The target is the bacterial phosphocarrier protein HPr: MEIKISVSQKLKILIYPGLHARPGSEFVKYCQQFDSDVEIKVGDKTANGKSLLSLFKIEPKQFSIIDLHITGSDEEELMENLINWKTEAYSSKDDFDNENIEEEELQVFETVDDE

The starting antibody Fv, with each chain numbered sequentially: VH: DVQLQESGPSLVKPSQTLSLTCSVTGDSVSSHSWSWIRKFPGNRLEYMGYVKSDGELYYNPSLKSRISITRDTSKNQYYLDLNSVTTEDTATYYCANRMLRYWGQGTLVTVSA VL: DIVLTQSPATLSVTPGNSVSLSCRASQSVFNNLHWYQQKSHESPRLLIKFASKSASGIPSRFSGSGSGTDFTLSINSVETEDFGMYFCQQNKEIIFTFGGGTKLEIK

The predicted pose of the binder on its target:
Amino acid sequence: MEIKISVSQKLKILIYPGLHARPGSEFVKYCQQFDSDVEIKVGDKTANGKSLLSLFKIEPKQFSIIDLHITGSDEEELMENLINWKTEAYSSKDDFDNENIEEEELQVFETVDDE
Amino acid sequence: DVQLQESGPSLVKPSQTLSLTCSVTGDSVSSHSWSWIRKFPGNRLEYMGYVKSDGELYYNPSLKSRISITRDTSKNQYYLDLNSVTTEDTATYYCANRMLRYWGQGTLVTVSA
Amino acid sequence: DIVLTQSPATLSVTPGNSVSLSCRASQSVFNNLHWYQQKSHESPRLLIKFASKSASGIPSRFSGSGSGTDFTLSINSVETEDFGMYFCQQNKEIIFTFGGGTKLEIK
Repeated sequence: MEIKISVSQKLKILIYPGLHARPGSEFVKYCQQFDSDVEIKVGDKTANGKSLLSLFKIEPKQFSIIDLHITGSDEEELMENLINWKTEAYSSKDDFDNENIEEEELQVFETVDDE
Repeated sequence: DVQLQESGPSLVKPSQTLSLTCSVTGDSVSSHSWSWIRKFPGNRLEYMGYVKSDGELYYNPSLKSRISITRDTSKNQYYLDLNSVTTEDTATYYCANRMLRYWGQGTLVTVSA
Repeated sequence: DIVLTQSPATLSVTPGNSVSLSCRASQSVFNNLHWYQQKSHESPRLLIKFASKSASGIPSRFSGSGSGTDFTLSINSVETEDFGMYFCQQNKEIIFTFGGGTKLEIK
């Protein structure tokens, strides 16, 4: 008998510069509102999604593939909220560098399929 | 399956404390975040606050000085205390999980002299 | 507080016709806007999550659209079981807020 103890999803980071600076702190604060534990893996590095210091040690860049592992009573709700999460950000470094382009409401993650 | 049931008095006098109980079945009260919501006459809904599984509390600022949410794991219940009530606190009170997927049936509390 | 303003307050419709319900937020909630139905003597039921995604078991005649501050719930070919209250709700902030509701009633 298998007991489900977590949910996992590979996500591609769509926003520039990634999960650091303001978007990184917003991610941490958002996860902290939920009961579940959040683990983020990028390659062989691991971070606690509820710890700003932990996240900043790996600072996943735009277009990085992260493994998001969530464990707890509200794991499915938190995963669903993160998959749908939008924030104000830039879509590229070129946009960030252009003084005439402002942040816009952007989808943060794209789910990565098995294929 | 998680089920929620509100209980408590249907009539409370002004200046008293309104105290309600939510009985939880199907899982432990300490495993989830739990909230209280109320619906006023005229159908306005207000999210009153919630308690996280670790005991951390989040209250609506409009109620911050009057509201208390507590739990009793041995009875598998959580509670709402609302102090110094007035007739404006007359409402149907609901318990629910944090993300509002599971709701109790609601209980009408009238505040009247 | 993020204020959600729903309009109209009451919408009278003949079954079979289609309707749209409006919800406007006082500041951007991005797509963190959800729709609930509440029939008499029942608890609220989630219809639409994240502005446009159907909750489990919800008939396809219900759909949602919008982002930021302007949101719409559409009901195509209203059925008699659809009459009741409809609320929008935001979860962008820690303390959720609800719209004032739209009553859908038979014409």

All structures and changes in binding described here are computed predictions, not measurements.

## Mutant 1: heavy S28T, S53R, R101K

The predicted effect of heavy S28T, S53R and R101K on binding is strongly negative, and the starting design remains the baseline. Heavy S53, in CDR-H2, sits against target D35 and hydrogen-bonds to it through both backbone and side chain, while the other two positions make little or no contact. The mutant cannot be placed reliably on the target. Arginine may be too bulky for the fit around D35, although it is not tested alone.

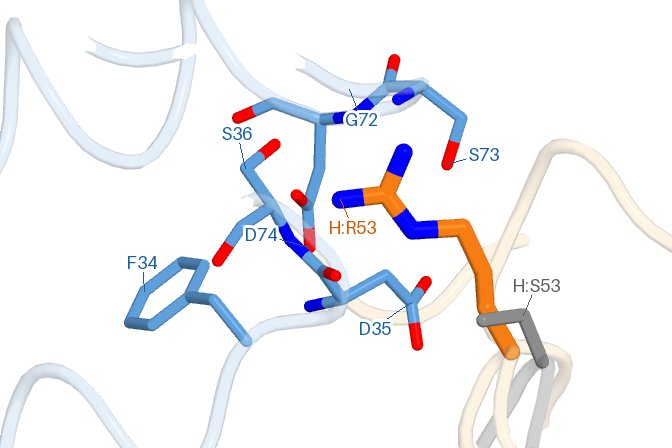
Heavy S53R, overlaid on the baseline pose near target F34, D35 and S73, with the old side chain gray, the new one orange and target residues blue. Here and below, any dashes link polar atoms that lie close in one sampled model; some don't hold up in repeat predictions, and the text doesn't count them.

## Mutant 2: light K49R, N91S

With light K49R and N91S, the binder is predicted to fall far short of the baseline. Light K49, a framework residue, forms a salt bridge with target E80, and light N91 hydrogen-bonds to target N81. No dependable pose emerges for the mutant. Arginine keeps the charge, so the cause could be its different shape, the shorter reach of serine, or both.

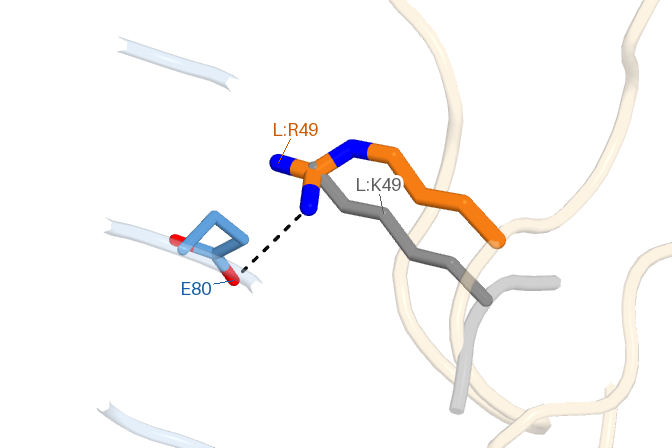
Light K49R beside target E80.

## Mutant 3: heavy H32Q, S33L, R101S

The heavy H32Q, S33L and R101S mutant should bind less tightly than the baseline, according to the prediction. Heavy L33 rests against target D35 but loses the hydrogen bonds that serine makes there, and heavy S53 no longer fits closely against that aspartate. Heavy Q32 only grazes target S73, as heavy S101 does target E77. New hydrogen bonds from heavy N97 to target E77 and from light S28 to target E105 do not compensate. The disruption around D35 is a plausible cause.

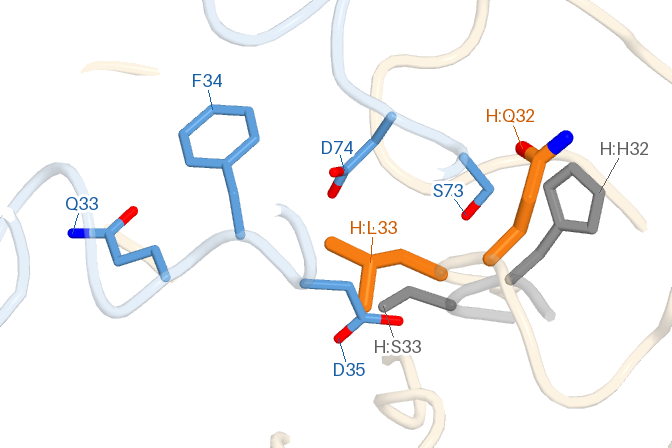
Heavy S33L and H32Q near target Q33, D35 and S73.

## Mutant 4: heavy S53E, light F50V

Heavy S53E with light F50V has a large negative effect on computed binding, leaving no trustworthy pose. Glutamate puts a negative charge where serine hydrogen-bonds to target D35. Valine removes the CDR-L2 ring that lies across target E80, N81 and N84. Either charge repulsion or lost packing could account for the result.

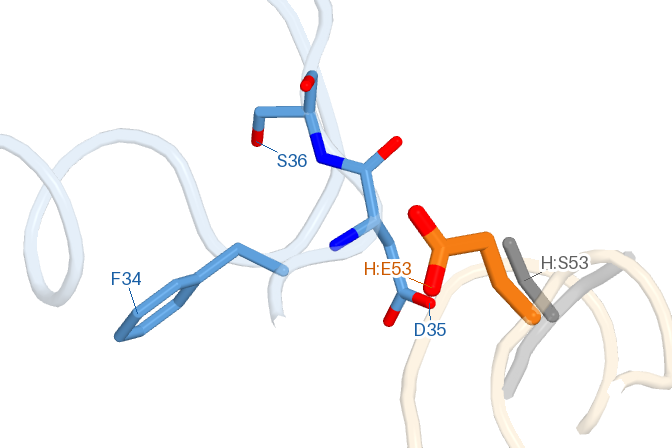
Heavy S53E, overlaid on the baseline pose beside target F34, D35 and S36.

## Mutant 5: heavy R98H, light K49E, I94V

Assessed with heavy R98H and light K49E and I94V, the binder is expected to underperform the baseline by a wide margin. In the baseline, heavy R98 only brushes target Q33, while light I94 rests against it. The mutant's contacts are uncertain. The charge reversal at light 49 is a natural suspect, since it replaces the salt-bridge partner of target E80 with another acid.

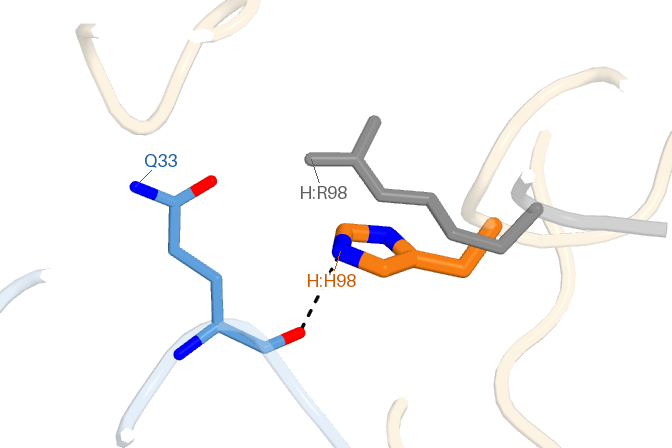
Heavy R98H beside target Q33.

## Mutant 6: heavy Y50Q, light F30E, N91H

The mutant combining heavy Y50Q with light F30E and N91H is predicted to bind far less tightly than the baseline. Heavy Y50 hydrogen-bonds to the backbone of target Q33, light N91 bonds to target N81, and light F30 covers target K86, T87, E88 and E105. Glutamate may be unwelcome beside E88 and E105, but with several sites altered and no reliable pose, the cause stays open.

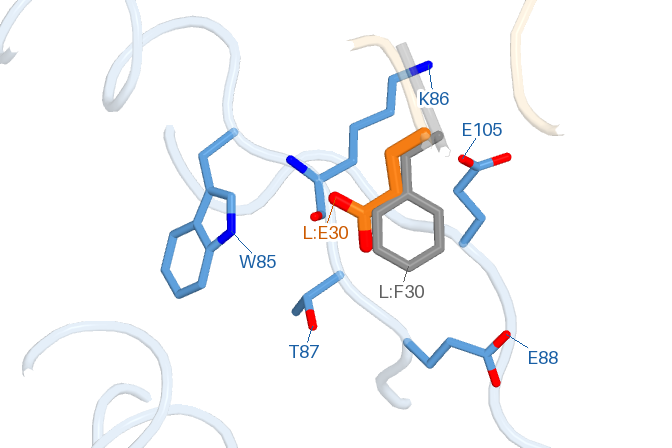
Light F30E, overlaid on the baseline pose near target K86, T87, E88 and E105.

## Mutant 7: heavy S33H

The modelled effect of heavy S33H alone is strongly negative. This CDR-H1 serine holds target D35 through its backbone and hydroxyl, and with histidine the binder finds no convincing placement. Histidine can donate hydrogen bonds, so the likely difficulty is fitting its ring into a space suited to serine.

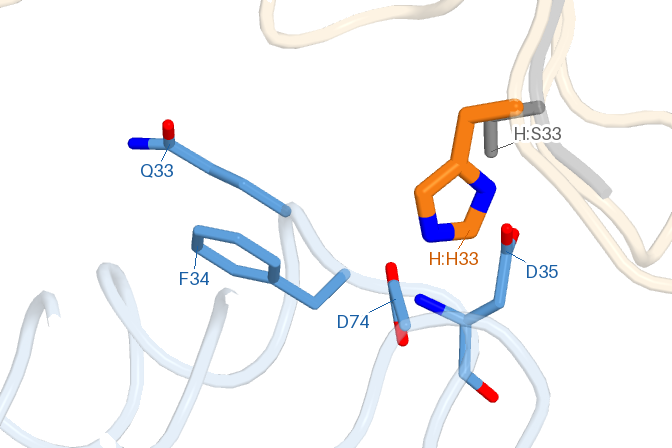
Heavy S33H, overlaid on the baseline pose near target F34, D35 and D74.

## Mutant 8: heavy M99R

With heavy M99R, the binder is predicted to perform far worse than the baseline. The CDR-H3 methionine lies against target F34 and E77. Arginine might seem a good partner for the glutamate, yet it yields no credible pose. This suggests that the position needs nonpolar packing against F34 more than a complementary charge.

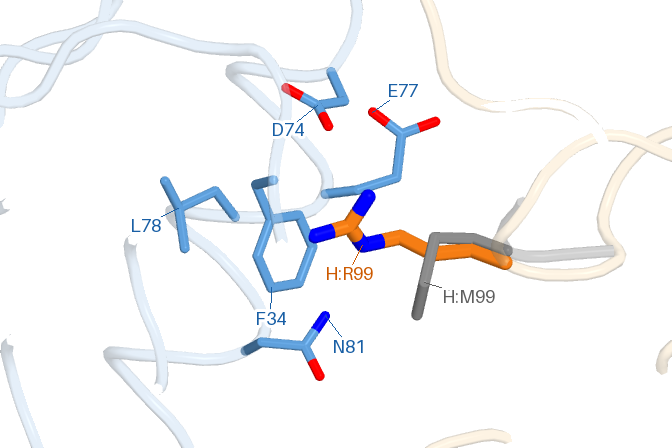
Heavy M99R, overlaid on the baseline pose among target F34, E77, L78 and N81.

## Mutant 9: heavy S33D

The heavy S33D mutant is expected to bind much more weakly than the baseline, and its pose is unresolved. Aspartate is fairly small, but it replaces the hydroxyl bonded to target D35 with a carboxylate that probably repels it. Together with the leucine and histidine results, this points to a need for a small, neutral hydrogen-bond donor.

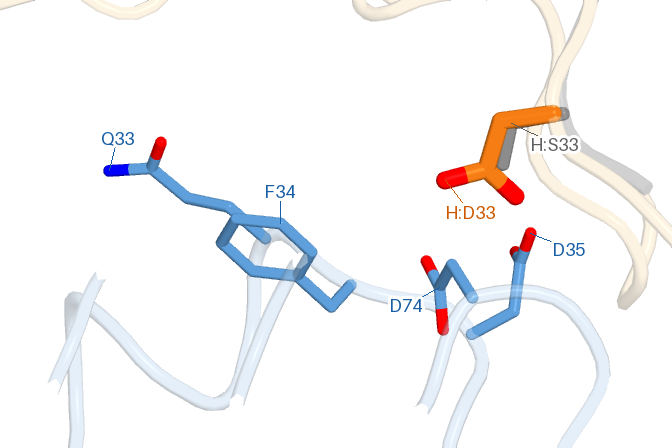
Heavy S33D, overlaid on the baseline pose near target F34, D35 and D74.

## Mutant 10: heavy S53T, R98H, light F30M

The predicted effect of heavy S53T and R98H with light F30M is positive, and all three mutations enter the baseline. Heavy T53 keeps serine's hydrogen bonds to target D35, and heavy H98 lightly touches target Q33 and F34. Light M30 still lies on target K86, T87 and E105, but gives up the E88 contact and the backbone bond to E105.

Nearby, light S28 gains a hydrogen bond to target E105, while heavy K52 settles against target Q33 and bonds to the backbone of F34. These additions may explain the gain, but this mutant cannot assign it to any one mutation.

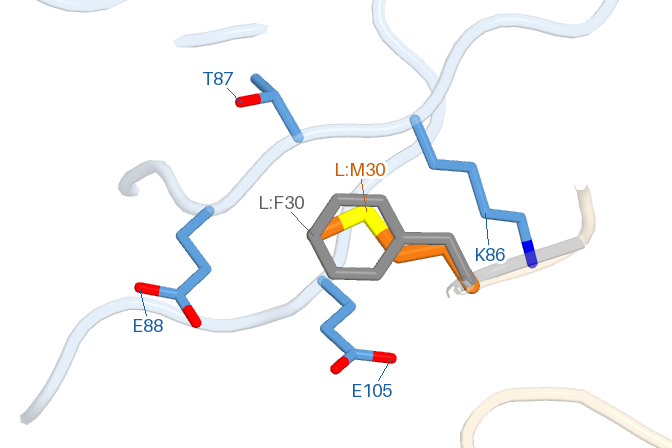
Light F30M beside target K86, T87, E88 and E105.

## Mutant 11: light F50L

Assessed with light F50L, the binder falls far below the new baseline in predicted binding. Leucine keeps contact with target N81 and N84 but loses E80. Although light M30 picks up target E88, heavy Y50 loses its bond to the target Q33 backbone, and heavy K52 loses its new contacts with Q33 and F34. The broad aromatic ring appears to help seat both chains.

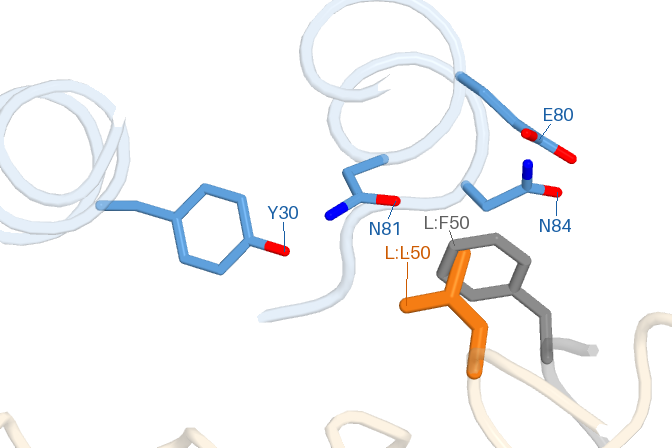
Light F50L among target Y30, E80, N81 and N84.

## Mutant 12: heavy T53S

The heavy T53S mutant is predicted to bind more tightly than the baseline, so serine is restored and carried forward. Both residues make the same contacts with target D35, leaving the difference unexplained, though threonine's extra methyl may be a steric burden. The gain in mutant 10 therefore probably comes from heavy R98H, light F30M or both.

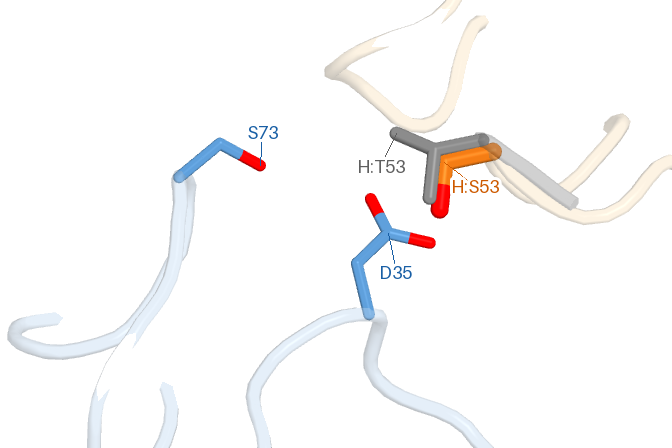
Heavy T53S beside target D35 and S73.

## Mutant 13: heavy V29D, R101S

Heavy V29D with R101S has a positive effect on computed binding, and both join the baseline. Where heavy R101 only skims target E77 and E80, serine hydrogen-bonds to E77, and heavy H98 now presses against target F34. Heavy D29 comes near the like charge of target E2, where valine has no steady contact, and light N91 loses its bond to target N81. A closer CDR-H3 fit plausibly outweighs these costs, but neither mutation is isolated. R101S also appears in mutant 3, where its companions may have masked any benefit.

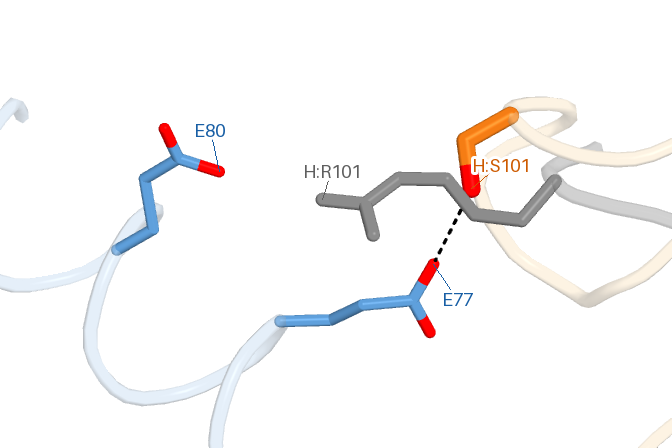
Heavy R101S beside target E77 and E80.

## Mutant 14: heavy S30R, S31G, light M30Y

With heavy S30R and S31G and light M30Y, the binder is expected to underperform the baseline. Heavy S30 has no steady contact, whereas arginine approaches the like charge of target K4. Heavy G31 preserves the backbone bond to target S73, and light Y30 touches the same target residues as methionine. Apart from possible repulsion at K4, the contacts offer little explanation.

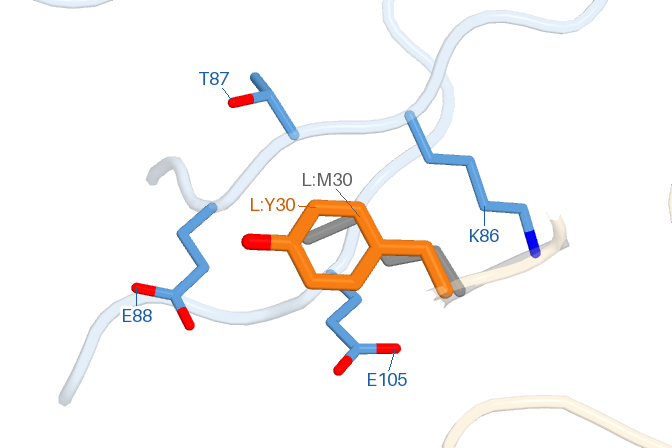
Light M30Y beside target K86, T87, E88 and E105.

## Mutant 15: light M30Y

The light M30Y mutant is predicted to bind less tightly than the baseline, so tyrosine alone could account for the previous loss. It retains contact with target K86, T87 and E105 and even adds E88. The contacts do not explain the decline; flexible methionine may simply follow this surface better than a rigid ring.

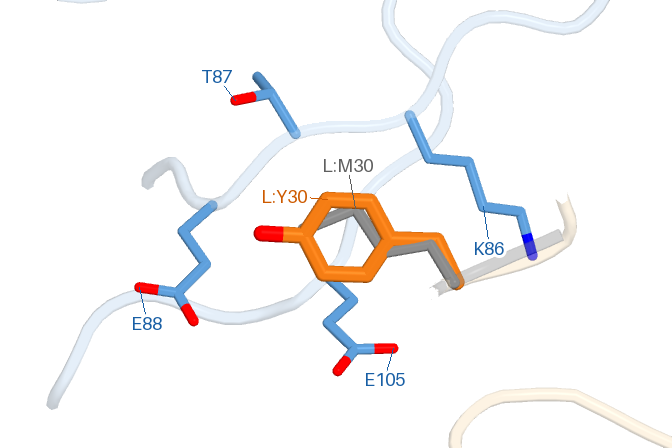
Light M30Y as a single mutation, with target K86, T87, E88 and E105.

## Mutant 16: heavy Y50F, Y58W, light S28G

The modelled effect of heavy Y50F and Y58W with light S28G is strongly negative, and no reliable pose is found. In this baseline, heavy Y50 only brushes target Q33, heavy Y58 grazes target Q32 and Q33, and light S28 hydrogen-bonds to target E105. The lost hydroxyls, the bulk of tryptophan or a more flexible CDR-L1 could each contribute.

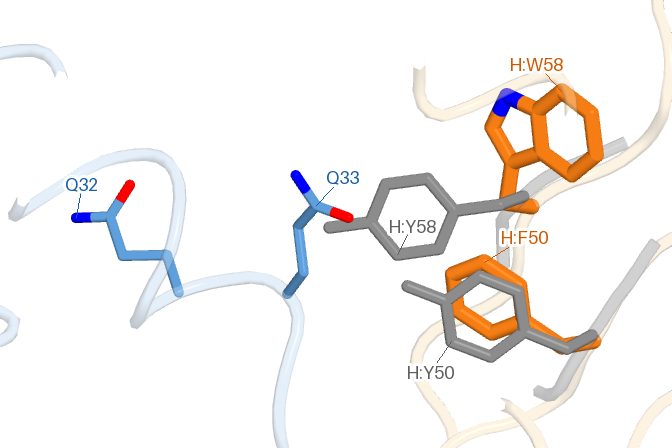
Heavy Y50F and Y58W beside target Q32 and Q33.

## Mutant 17: heavy S30R, S31G

Assessed with heavy S30R and S31G, the binder is predicted to perform like the baseline, and neither mutation is kept. Heavy R30 now bonds to the backbone of target G72 and leans on S73, with no evident benefit. Heavy G31 keeps its backbone bond to target S73, which needs no side chain. This supports light M30Y as the main liability in mutant 14.

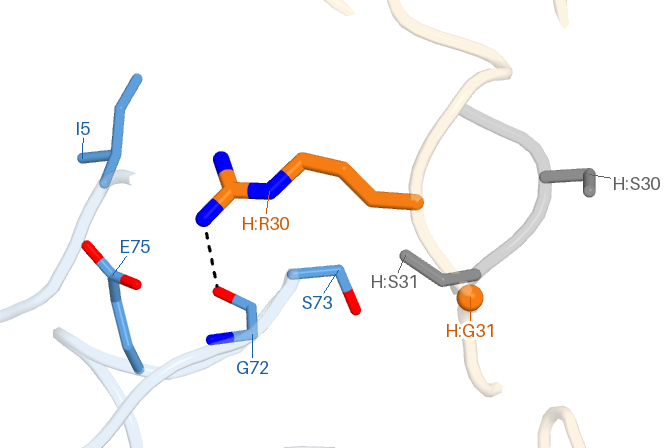
Heavy S30R and S31G near target I5, G72, S73 and E75.

## Mutant 18: heavy S53D, light K49R, I94M

The mutant carrying heavy S53D with light K49R and I94M is expected to bind far less tightly than the baseline. The binder shifts on the target: heavy D53 leaves target D35, and light R49 forms its salt bridge with target E77 instead of E80, while light M94 stays on target Q33. Heavy S33 loses its side-chain bond to target D35, and heavy H32 and K52 lose contacts with target S73 and Q32, respectively. New contacts with target Q33, N81 and W85 do not make up for this. Repulsion between heavy D53 and target D35 is a likely contributor.

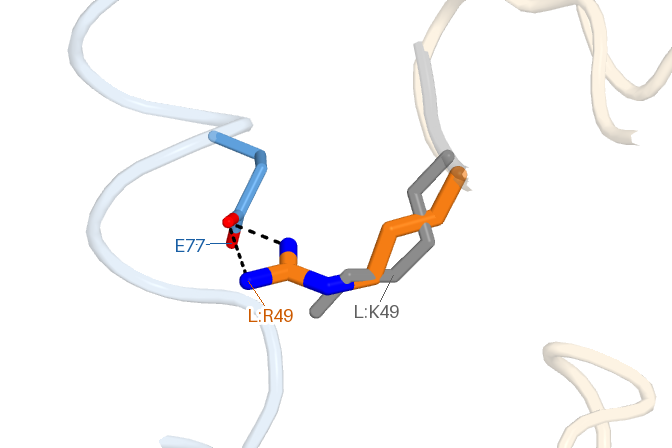
Light K49R beside target E77, with the baseline overlaid on the mutant's pose.

## Final design and target preferences

The best design is mutant 13, which differs from the start by heavy V29D, R98H and R101S and light F30M. It is predicted to bind far better than the starting design, and its interface is modelled with confidence.

Final sequences: VH: DVQLQESGPSLVKPSQTLSLTCSVTGDSDSSHSWSWIRKFPGNRLEYMGYVKSDGELYYNPSLKSRISITRDTSKNQYYLDLNSVTTEDTATYYCANHMLSYWGQGTLVTVSA VL: DIVLTQSPATLSVTPGNSVSLSCRASQSVMNNLHWYQQKSHESPRLLIKFASKSASGIPSRFSGSGSGTDFTLSINSVETEDFGMYFCQQNKEIIFTFGGGTKLEIK

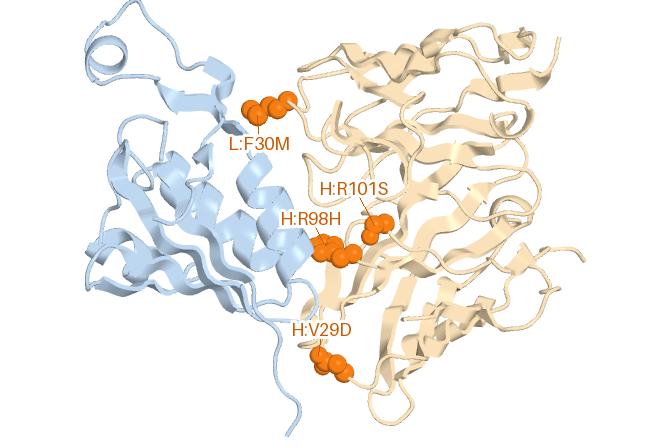
The final complex, with the target pale blue, the binder pale orange and side chains that differ from the start as orange spheres.

The predictions most consistently favor small, neutral hydrogen-bond donors around target D35, with serine at both heavy 33 and heavy 53. They also favor nonpolar methionine at heavy 99 against target F34 and E77, and an aromatic ring at light 50 across the helical target residues E80, N81 and N84. Lysine at light 49 appears worth keeping for its salt bridge to target E80, although it is only ever changed alongside other residues.

Around that core, the predictions favor methionine at light 30, against target K86, T87 and E105. They also favor a CDR-H3 with histidine at heavy 98 against target Q33 and F34, and serine at heavy 101 bonded to target E77. These preferences, like that for heavy D29, rest largely on combined mutations.

The changes to avoid, on these predictions, are bulk or negative charge beside target D35, arginine at heavy 99, a smaller aliphatic residue at light 50 and tyrosine at light 30. Although the site is rich in acidic residues, no mutant that adds positive charge improves predicted binding; close fit and well-placed hydroxyls appear to matter more.